The target is a SWIM-type domain-containing protein from Streptosporangiaceae.

Target sequence: MVKVAELVCSELGRATEAALTAGDELERSGVVQLVTFRPLLVIAEVGDASARVEFRMAGDHLEWYCTCPEGREGAFCAHCVATAQSVRRRTDKNASSGVSSVTASASTVRIAS

Starting binder: GGGSSSEEEKAYLLIFYKNNLADIKRDMKRIKRKIKALKAAGDSGAARKEIKRLKKFLKRIKRYYKFHRAIFLALLAA

Modelled complex:
Amino acid sequence: MVKVAELVCSELGRATEAALTAGDELERSGVVQLVTFRPLLVIAEVGDASARVEFRMAGDHLEWYCTCPEGREGAFCAHCVATAQSVRRRTDKNASSGVSSVTASASTVRIAS
Amino acid sequence: GGGSSSEEEKAYLLIFYKNNLADIKRDMKRIKRKIKALKAAGDSGAARKEIKRLKKFLKRIKRYYKFHRAIFLALLAA
């Protein structure tokens, strides 16, 4: 199954440079709280619940929403960016051990190259 | 601890989805009015691009509304 954490980084390309900068600052200042953190559903409060972000898997693609004015206009806003970075950071800690098993199958080279 | 963390999460989610349902309902009406206004203002390249974007967003928040309504009703019934 495709998880939120696997797609959230690709959605960062939807954000403006201003949203990326502001979102990174929000995440670094510790105001992102992951209220729900499940493979198919992430809900966060950003800025003491002034904005709430939801990332949800719908089949193989990511649905995203934020309650702030920009999010209600369809923007991948600074709050979405901050939440995506928080998910990435948390998932990177958990995923580092899983990479080794894939490498073992790729190390067999039978042809001259 | 406390024995109420599960109840607190349920209460949080009930309020979260209830507020989102109200907000999304308003947003759908607002987005529909924006599309109507852009169509009425004439056919420009910028207006067509914005209408396309708003229509995609409208479809997305309609799915979001249906999902939130189902969750909210399930939480109330539990």
């Amino acid at each position: 199954m495709v998880k939120v954490a696997e797609l959230v980084c690709s959605e960062l390309g939807r954000a403006t440079e201003a949203a990326l900068t502001a979102g990174d600052e929000l995440e670094r200042s510790g105001v992102v709280q992951l209220v729900t953190f499940r493979p198919l559903l992430v809900i966060a409060e950003v800025g003491d619940a002034s904005a709430r972000v939801e990332f949800r898997m719908a089949g193989d693609h990511l649905e995203w929403y934020c309650t702030c004015p920009e999010g209600r206009e369809g923007a991948f806003c600074a709050h979405c960016v901050a939440t995506a970075q928080s998910v990435r950071r948390r998932t990177d800690k958990n995923a580092s051990s899983g990479v080794s098993s894939v490498t073992a199958s790729a190390s067999t080279v039978r042809i001259a190259s | 601890g406390g024995g109420s963390s599960s109840e607190e999460e349920k209460a949080y989610l009930l309020i979260f989805y209830k507020n989102n349902l109200a907000d999304i309902k308003r947003d759908m009406k607002r987005i529909k009015r924006k599309i109507k206004a852009l169509k009425a203002a004439g056919d420009s390249g910028a207006a067509r691009k914005e209408i396309k974007r708003l229509k995609k967003f409208l479809k997305r928040i309609k799915r979001y509304y249906k999902f939130h309504r189902a969750i909210f009703l399930a939480l109330l019934a539990a």

Every structure here, and the effect of every change, is predicted by computer rather than measured.

Problem: The starting binder is our reference, the design to beat. How would arginine in place of its Phe57, lysine in place of Arg60 and glutamate in place of Phe67 change the interaction with the target?

Solution: They are predicted to weaken it. In the reference's second helix, Phe57 lies against target Arg72, Glu73 and Gly74, Arg60 hydrogen-bonds to the backbone of target Trp64, and Phe67 touches target Arg56. The variant cannot be placed reliably. Trading two rings for charges may cost packing, but no single change can be blamed.

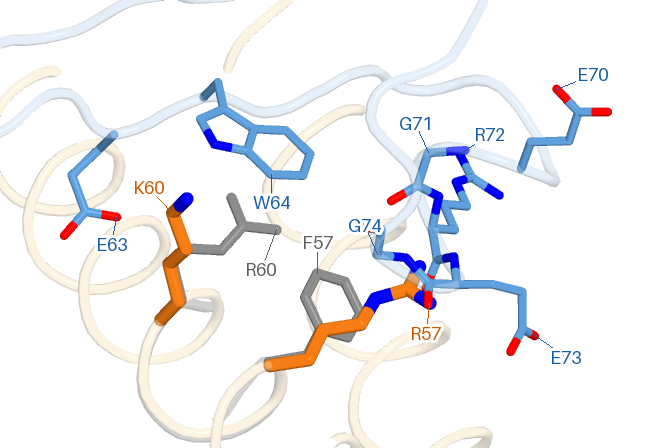
Arginine for Phe57 and lysine for Arg60 near target Trp64, Arg72 and Glu73, with old side chains gray, new ones orange and target residues blue. Dashes in these pictures mark polar contacts in a single prediction; the text goes by what most predictions agree on, which may be fewer bonds.

Problem: What is the verdict on valine in place of Leu13, leucine in place of Asn20 and alanine in place of Arg63: tighter, looser or the same binding?

Solution: Looser, by prediction. Binder Leu13 and Asn20 only graze the target, whereas Arg63 forms a salt bridge with target Glu63. Alanine cannot supply that charge, a plausible cost, though the variant's position is too uncertain to tell.

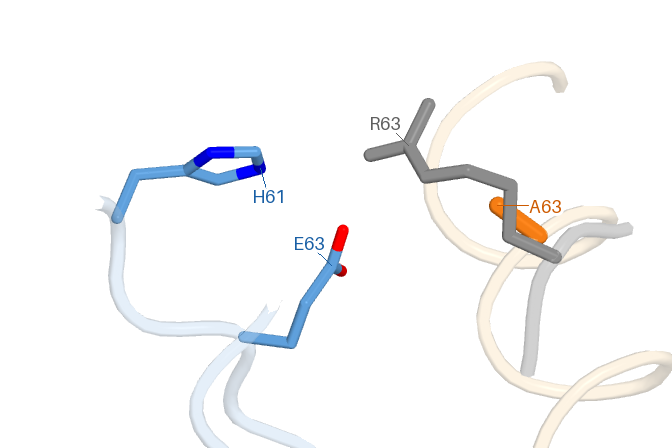
Alanine in place of Arg63, with target His61 and Glu63.

Problem: Is binding better with asparagine in place of His68, or not?

Solution: No, it is predicted to be worse. Binder His68, in the second helix, hydrogen-bonds to target Glu54. The shorter asparagine may make that bond less easily with its present neighbours, but there is no dependable model of the complex to check.

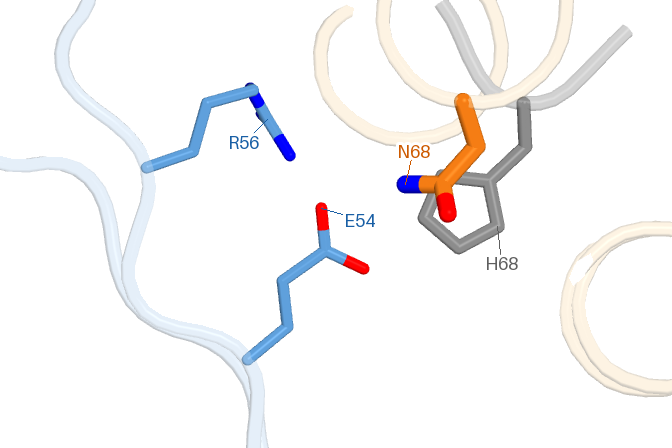
Asparagine in place of His68, with target Glu54 and Arg56.

Problem: Does the design with threonine in place of Ile24 and lysine in place of Asp43 hold the target more tightly?

Solution: Seemingly yes: predicted binding improves, and this becomes the reference. Thr24, in the first helix, rests against target Tyr65 as isoleucine does, while binder position 43 sits in a loop with no lasting target contact before or after. The contacts do not explain the gain.

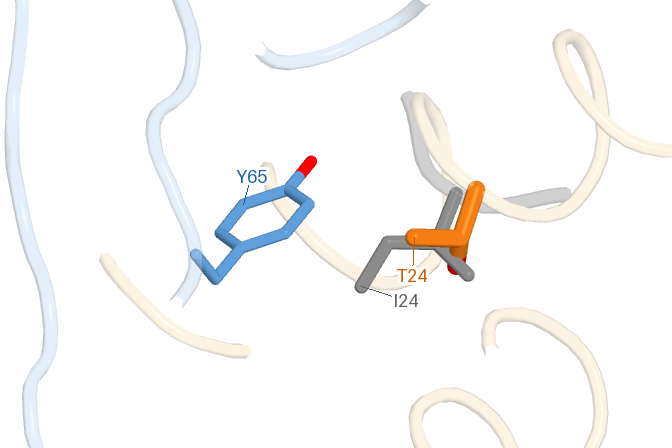
Threonine in place of Ile24, with target Tyr65.

Problem: With isoleucine in place of each of Phe16, Tyr17 and Arg53, is the binder stronger or weaker than the reference?

Solution: Far weaker, as modelled, with no clear placement. In the reference's first helix, Phe16 covers target Ile43, Arg52 and Glu54, and Tyr17 hydrogen-bonds to that glutamate. From the second helix, Arg53 bonds to the backbone of target Glu73. Isoleucine offers neither a flat ring nor a hydrogen-bonding side chain, so several losses may add up.

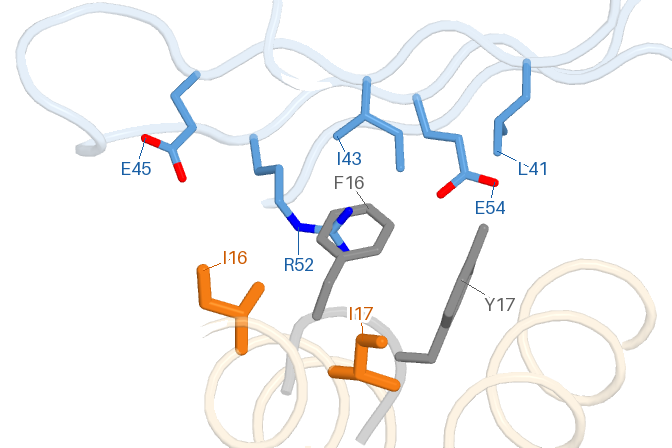
Isoleucine in place of Phe16 and Tyr17, with target Ile43, Arg52 and Glu54.

Problem: How would arginine in place of Tyr17 and asparagine in place of Lys34 affect the interaction?

Solution: They are expected to weaken it greatly. The changes remove the hydroxyl that bonds to target Glu54 and the first-helix charge that pairs with target Glu73. Arginine could in principle pair with a glutamate too, but no trustworthy arrangement emerges, and either change could be responsible.

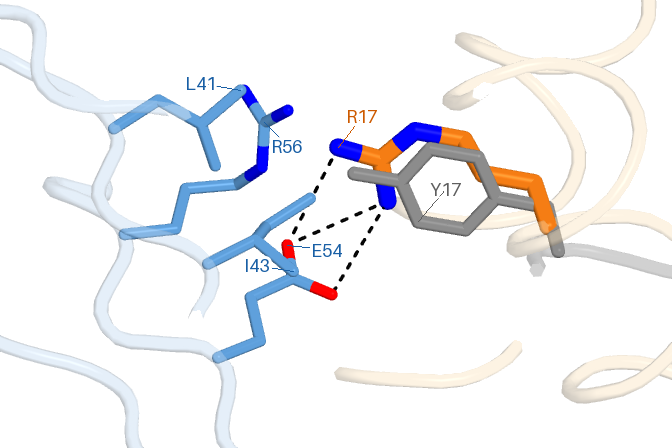
Arginine in place of Tyr17, with target Ile43, Glu54 and Arg56.

Problem: Tighter, looser or the same: what is the verdict on tyrosine in place of both Glu9 and Asp27?

Solution: Looser, in the prediction. These first-helix acids form salt bridges, Glu9 with target Arg38 and Asp27 with target Arg72. The variant sits differently: Tyr9 has no regular partner, while Tyr27 touches target Val31 and Gln33 and hydrogen-bonds to target Asp48. The lost charge pairs may help set the binder's orientation.

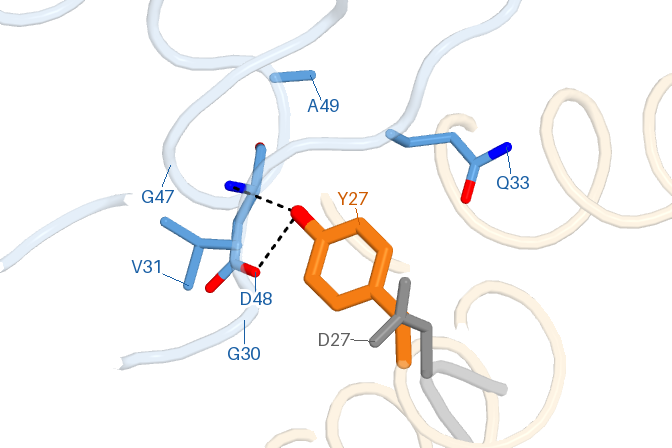
Tyrosine in place of Asp27, designs overlaid, with target Val31, Gln33 and Asp48.

Problem: Is binding better after putting tyrosine in place of His68?

Solution: No, computed binding is worse. Tyr68 keeps the hydrogen bond to target Glu54 and adds packing against it. Elsewhere, new polar links form, including two to target Arg52, but binder Tyr12 loses its packing with target Val35 and Glu45, and binder Phe16 leaves target Glu54. Accommodating the larger ring may cost more than it brings.

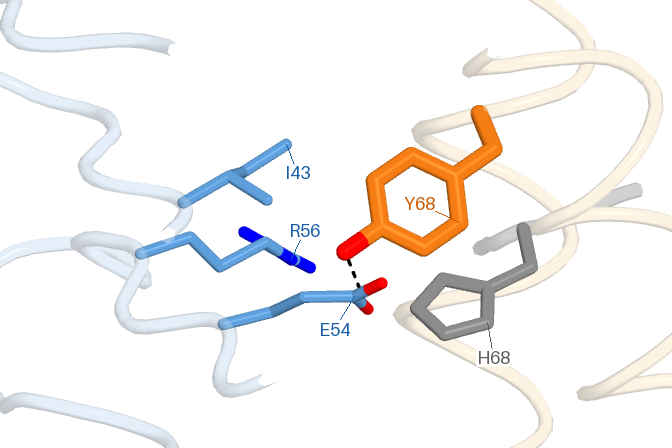
Tyrosine in place of His68, with target Ile43, Glu54 and Arg56.

Problem: Does tyrosine in place of Phe72 give the binder a tighter hold?

Solution: Seemingly not; its predicted grip stays similar, and the reference stands. Neither ring at this second-helix position makes sustained contact with the target, so the added hydroxyl probably has nothing there to engage.

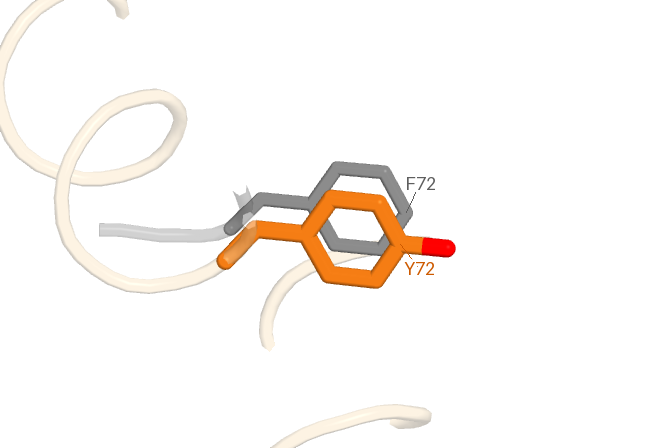
Tyrosine in place of Phe72, with no target residue near enough to draw.

Problem: Is the binder stronger or weaker with phenylalanine in place of both Tyr17 and Thr24, and lysine in place of Arg26?

Solution: Weaker, by prediction. Lacking a hydroxyl, Phe17 gives up the bond to target Glu54 and leans on target Ile43. Phe24 touches target Arg52 as well as Tyr65, and Lys26 avoids the old arginine's proximity to the positive target Arg72. However, the binder shifts, gaining some contacts and losing others, so the local benefits apparently fail to cover the costs.

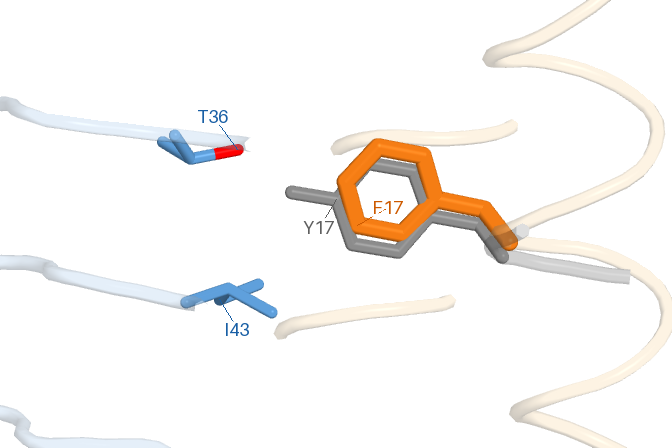
Phenylalanine in place of Tyr17, designs overlaid, with target Thr36 and Ile43.

Problem: How would valine in place of Asp23, phenylalanine in place of Tyr64 and asparagine in place of His68 change the interaction?

Solution: They are predicted to strengthen it greatly, and all three enter the reference. In the second helix, Tyr64 lies against target Glu63, Trp64 and Tyr65. Phe64 gives up a hydrogen bond to the target Trp64 backbone but covers those residues plus target Glu54, Phe55 and Arg56, perhaps settling better with no hydroxyl to satisfy. Val23 touches target Thr67, whereas the aspartate touches target Arg72.

Asn68 keeps the bond to target Glu54. This change is unfavorable alone in the starting binder, so either its effect depends on context or the other changes outweigh it.

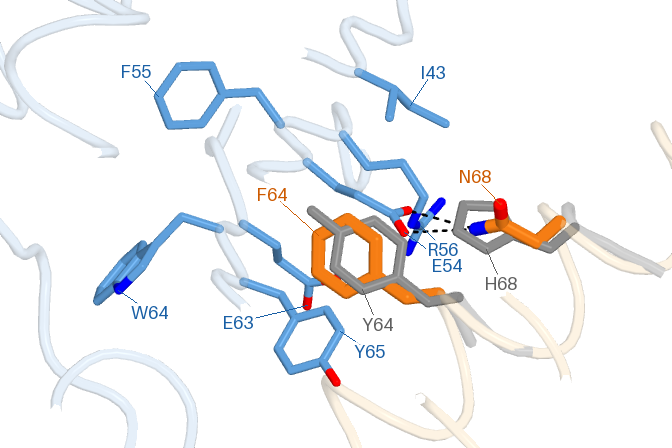
Phenylalanine for Tyr64 and asparagine for His68, designs overlaid, with target Glu54, Arg56, Trp64 and Tyr65.

Problem: What is the verdict on histidine in place of Lys34, tryptophan in place of Phe57 and leucine in place of Phe67: tighter, looser or the same?

Solution: Looser, as computed, with the binder docked differently. His34 loses the salt bridge to target Glu73, and Leu67 loses contact with target Leu41. Trp57 lies on target Val31, Val32 and Gln33 instead of Arg72 through Gly74. The bigger ring may fit the original patch poorly, though its effect is not isolated.

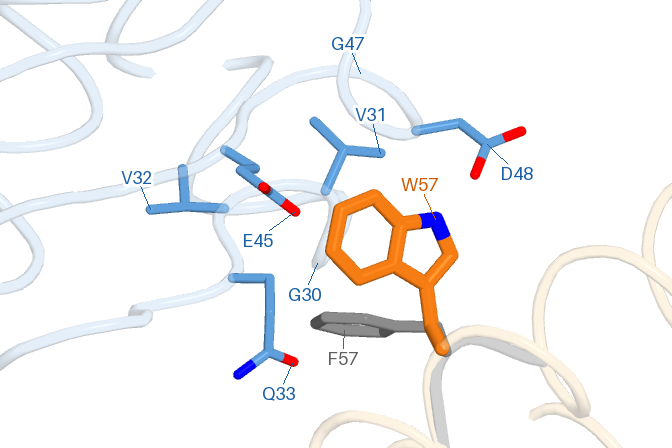
Tryptophan in place of Phe57, designs overlaid, with target Val31, Val32 and Gln33.

Problem: Is binding better with leucine in place of Thr24 and tyrosine in place of Phe64, or not?

Solution: No, it is predicted to be far worse, with no convincing bound arrangement. Binder Thr24 and Phe64 both touch target Tyr65, and both replacements are larger. Crowding there, or burying a hydroxyl in the broad patch that Phe64 covers, could explain the drop.

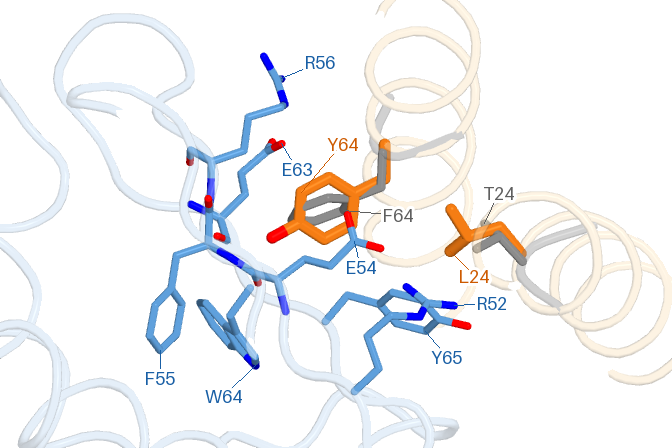
Leucine for Thr24 and tyrosine for Phe64, designs overlaid, with target Arg52, Glu54 and Tyr65.

Problem: Does the binder hold on more tightly with glutamine in place of Asn20, arginine in place of Phe57 and phenylalanine in place of Arg60?

Solution: Seemingly not; its modelled grip loosens sharply, and its position is unresolved. In the reference, Asn20 hydrogen-bonds to target Arg52, Phe57 covers target Arg72 through Gly74, and Arg60 bonds to the target backbone at Trp64 and Gly74. A phenylalanine side chain cannot make those backbone bonds, and Arg57 might repel target Arg72.

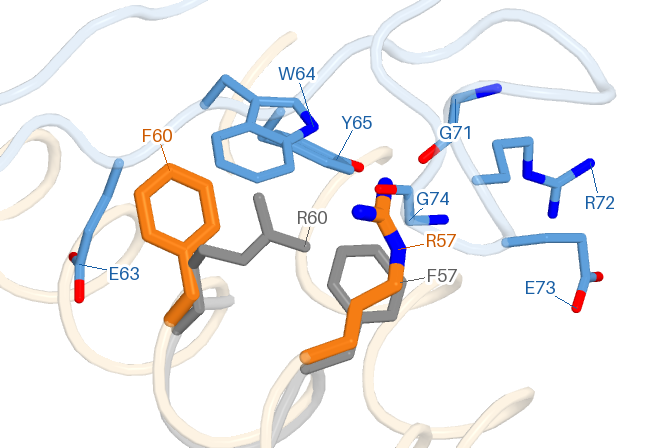
Arginine for Phe57 and phenylalanine for Arg60, designs overlaid, with target Trp64, Arg72 and Gly74.

Problem: Is the design with serine in place of Phe67 a stronger or weaker binder than the reference?

Solution: Stronger, by prediction, so it becomes the reference. Ser67 still touches target Leu41. Binder Thr24 and the backbone of Asn20 gain hydrogen bonds to target Arg52, and binder Ile71 reaches target Arg38, although binder Tyr17 leaves target Ile43. A small side chain here may let both helices settle more favorably.

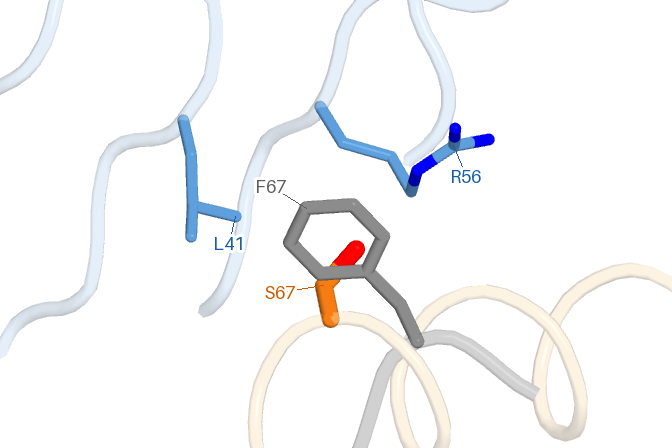
Serine in place of Phe67, with target Leu41 and Arg56.

Problem: How would glycine in place of Arg30 change the interaction?

Solution: It is expected to weaken it greatly. From the first helix, Arg30 forms a salt bridge with target Glu73 and, despite their like charges, lies against target Arg72 and bonds to its backbone. Glycine keeps none of this, and the binder docks differently. Its flexibility may also destabilize the helix.

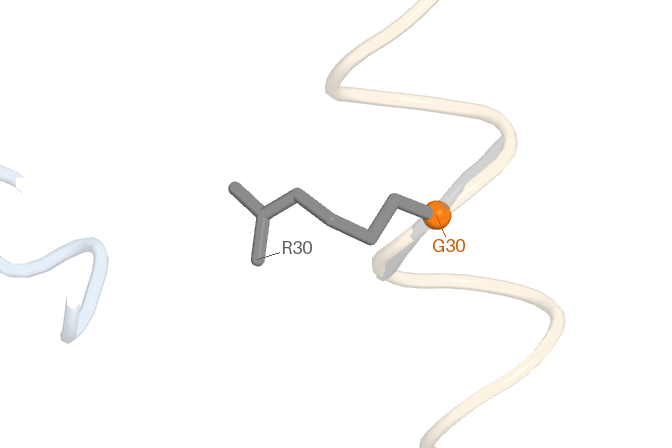
Glycine in place of Arg30, designs overlaid, with no target residue near enough to draw.

Problem: Tighter, looser or the same: what is the verdict on tyrosine in place of Leu13, glutamate in place of Asp27 and aspartate in place of Ser67?

Solution: Far looser, as modelled, with the binder repositioned. Leu13 only brushes target Val35, while Tyr13 meets target Pro39. Glu27 loses aspartate's hydrogen bond to target Tyr65 and salt bridge to target Arg72, and Asp67 leaves target Leu41. Length may matter as well as charge at binder position 27, but any of the three changes could drive the move.

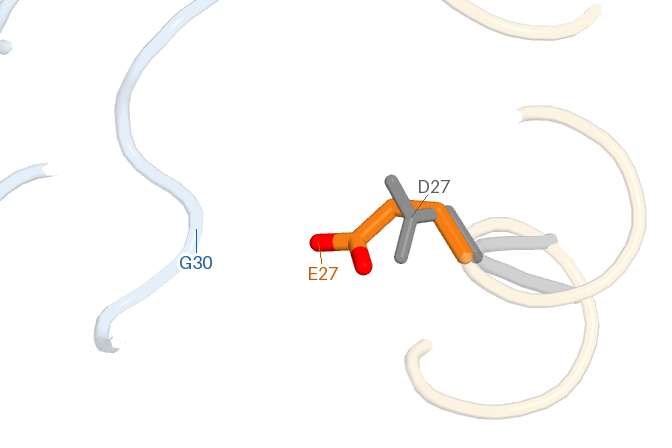
Glutamate in place of Asp27, designs overlaid, with target Gly30.

The best design overall carries Val23, Thr24, Lys43, Phe64, Ser67 and Asn68. Its interface is confidently modelled, and it is predicted to bind far better than the starting binder.

Final sequence: GGGSSSEEEKAYLLIFYKNNLAVTKRDMKRIKRKIKALKAAGKSGAARKEIKRLKKFLKRIKRFYKSNRAIFLALLAA

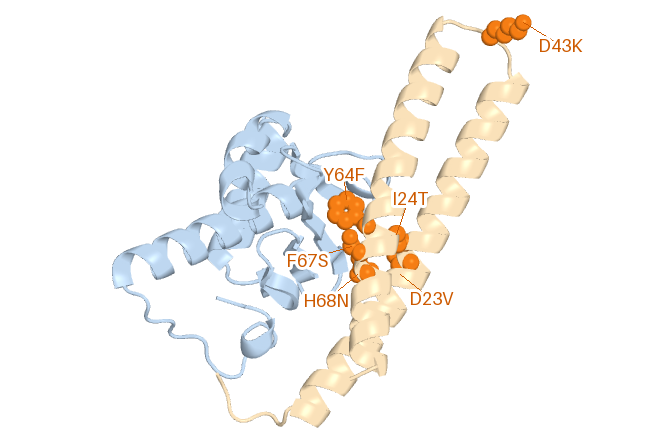
The final complex, with the target pale blue, the binder pale orange and side chains that differ from the start as orange spheres.

For this target, the predictions favor a binder whose two helices present aromatic rings among well-placed polar groups. Binder Phe16 covers target Val35, Ile43, Glu45 and Arg52, binder Phe57 covers target Arg72 through Gly74, and binder Phe64 spans the target strands around Glu54 and Tyr65.

Around target Arg72 and Glu73, they favor a short acid at binder position 27 and positive side chains at 30, 34 and 53, with Arg30 supported by a change made alone. Binder Arg60 bonds to the target backbone, and binder Arg63 pairs with target Glu63. Compact polar residues suit the strands: binder Asn20 and Thr24 bond to target Arg52, and binder Asn68 to target Glu54, although that asparagine comes out ahead only alongside other changes. At binder position 67, serine is preferred to phenylalanine.

The predictions discourage glycine at binder position 30 and tyrosine at 68. Less certainly, since these changes come in groups, they argue against replacing binder Phe16, Tyr17, Asp27 or Phe57, adding bulk at 24, restoring the hydroxyl at 64, or putting an acid at 67.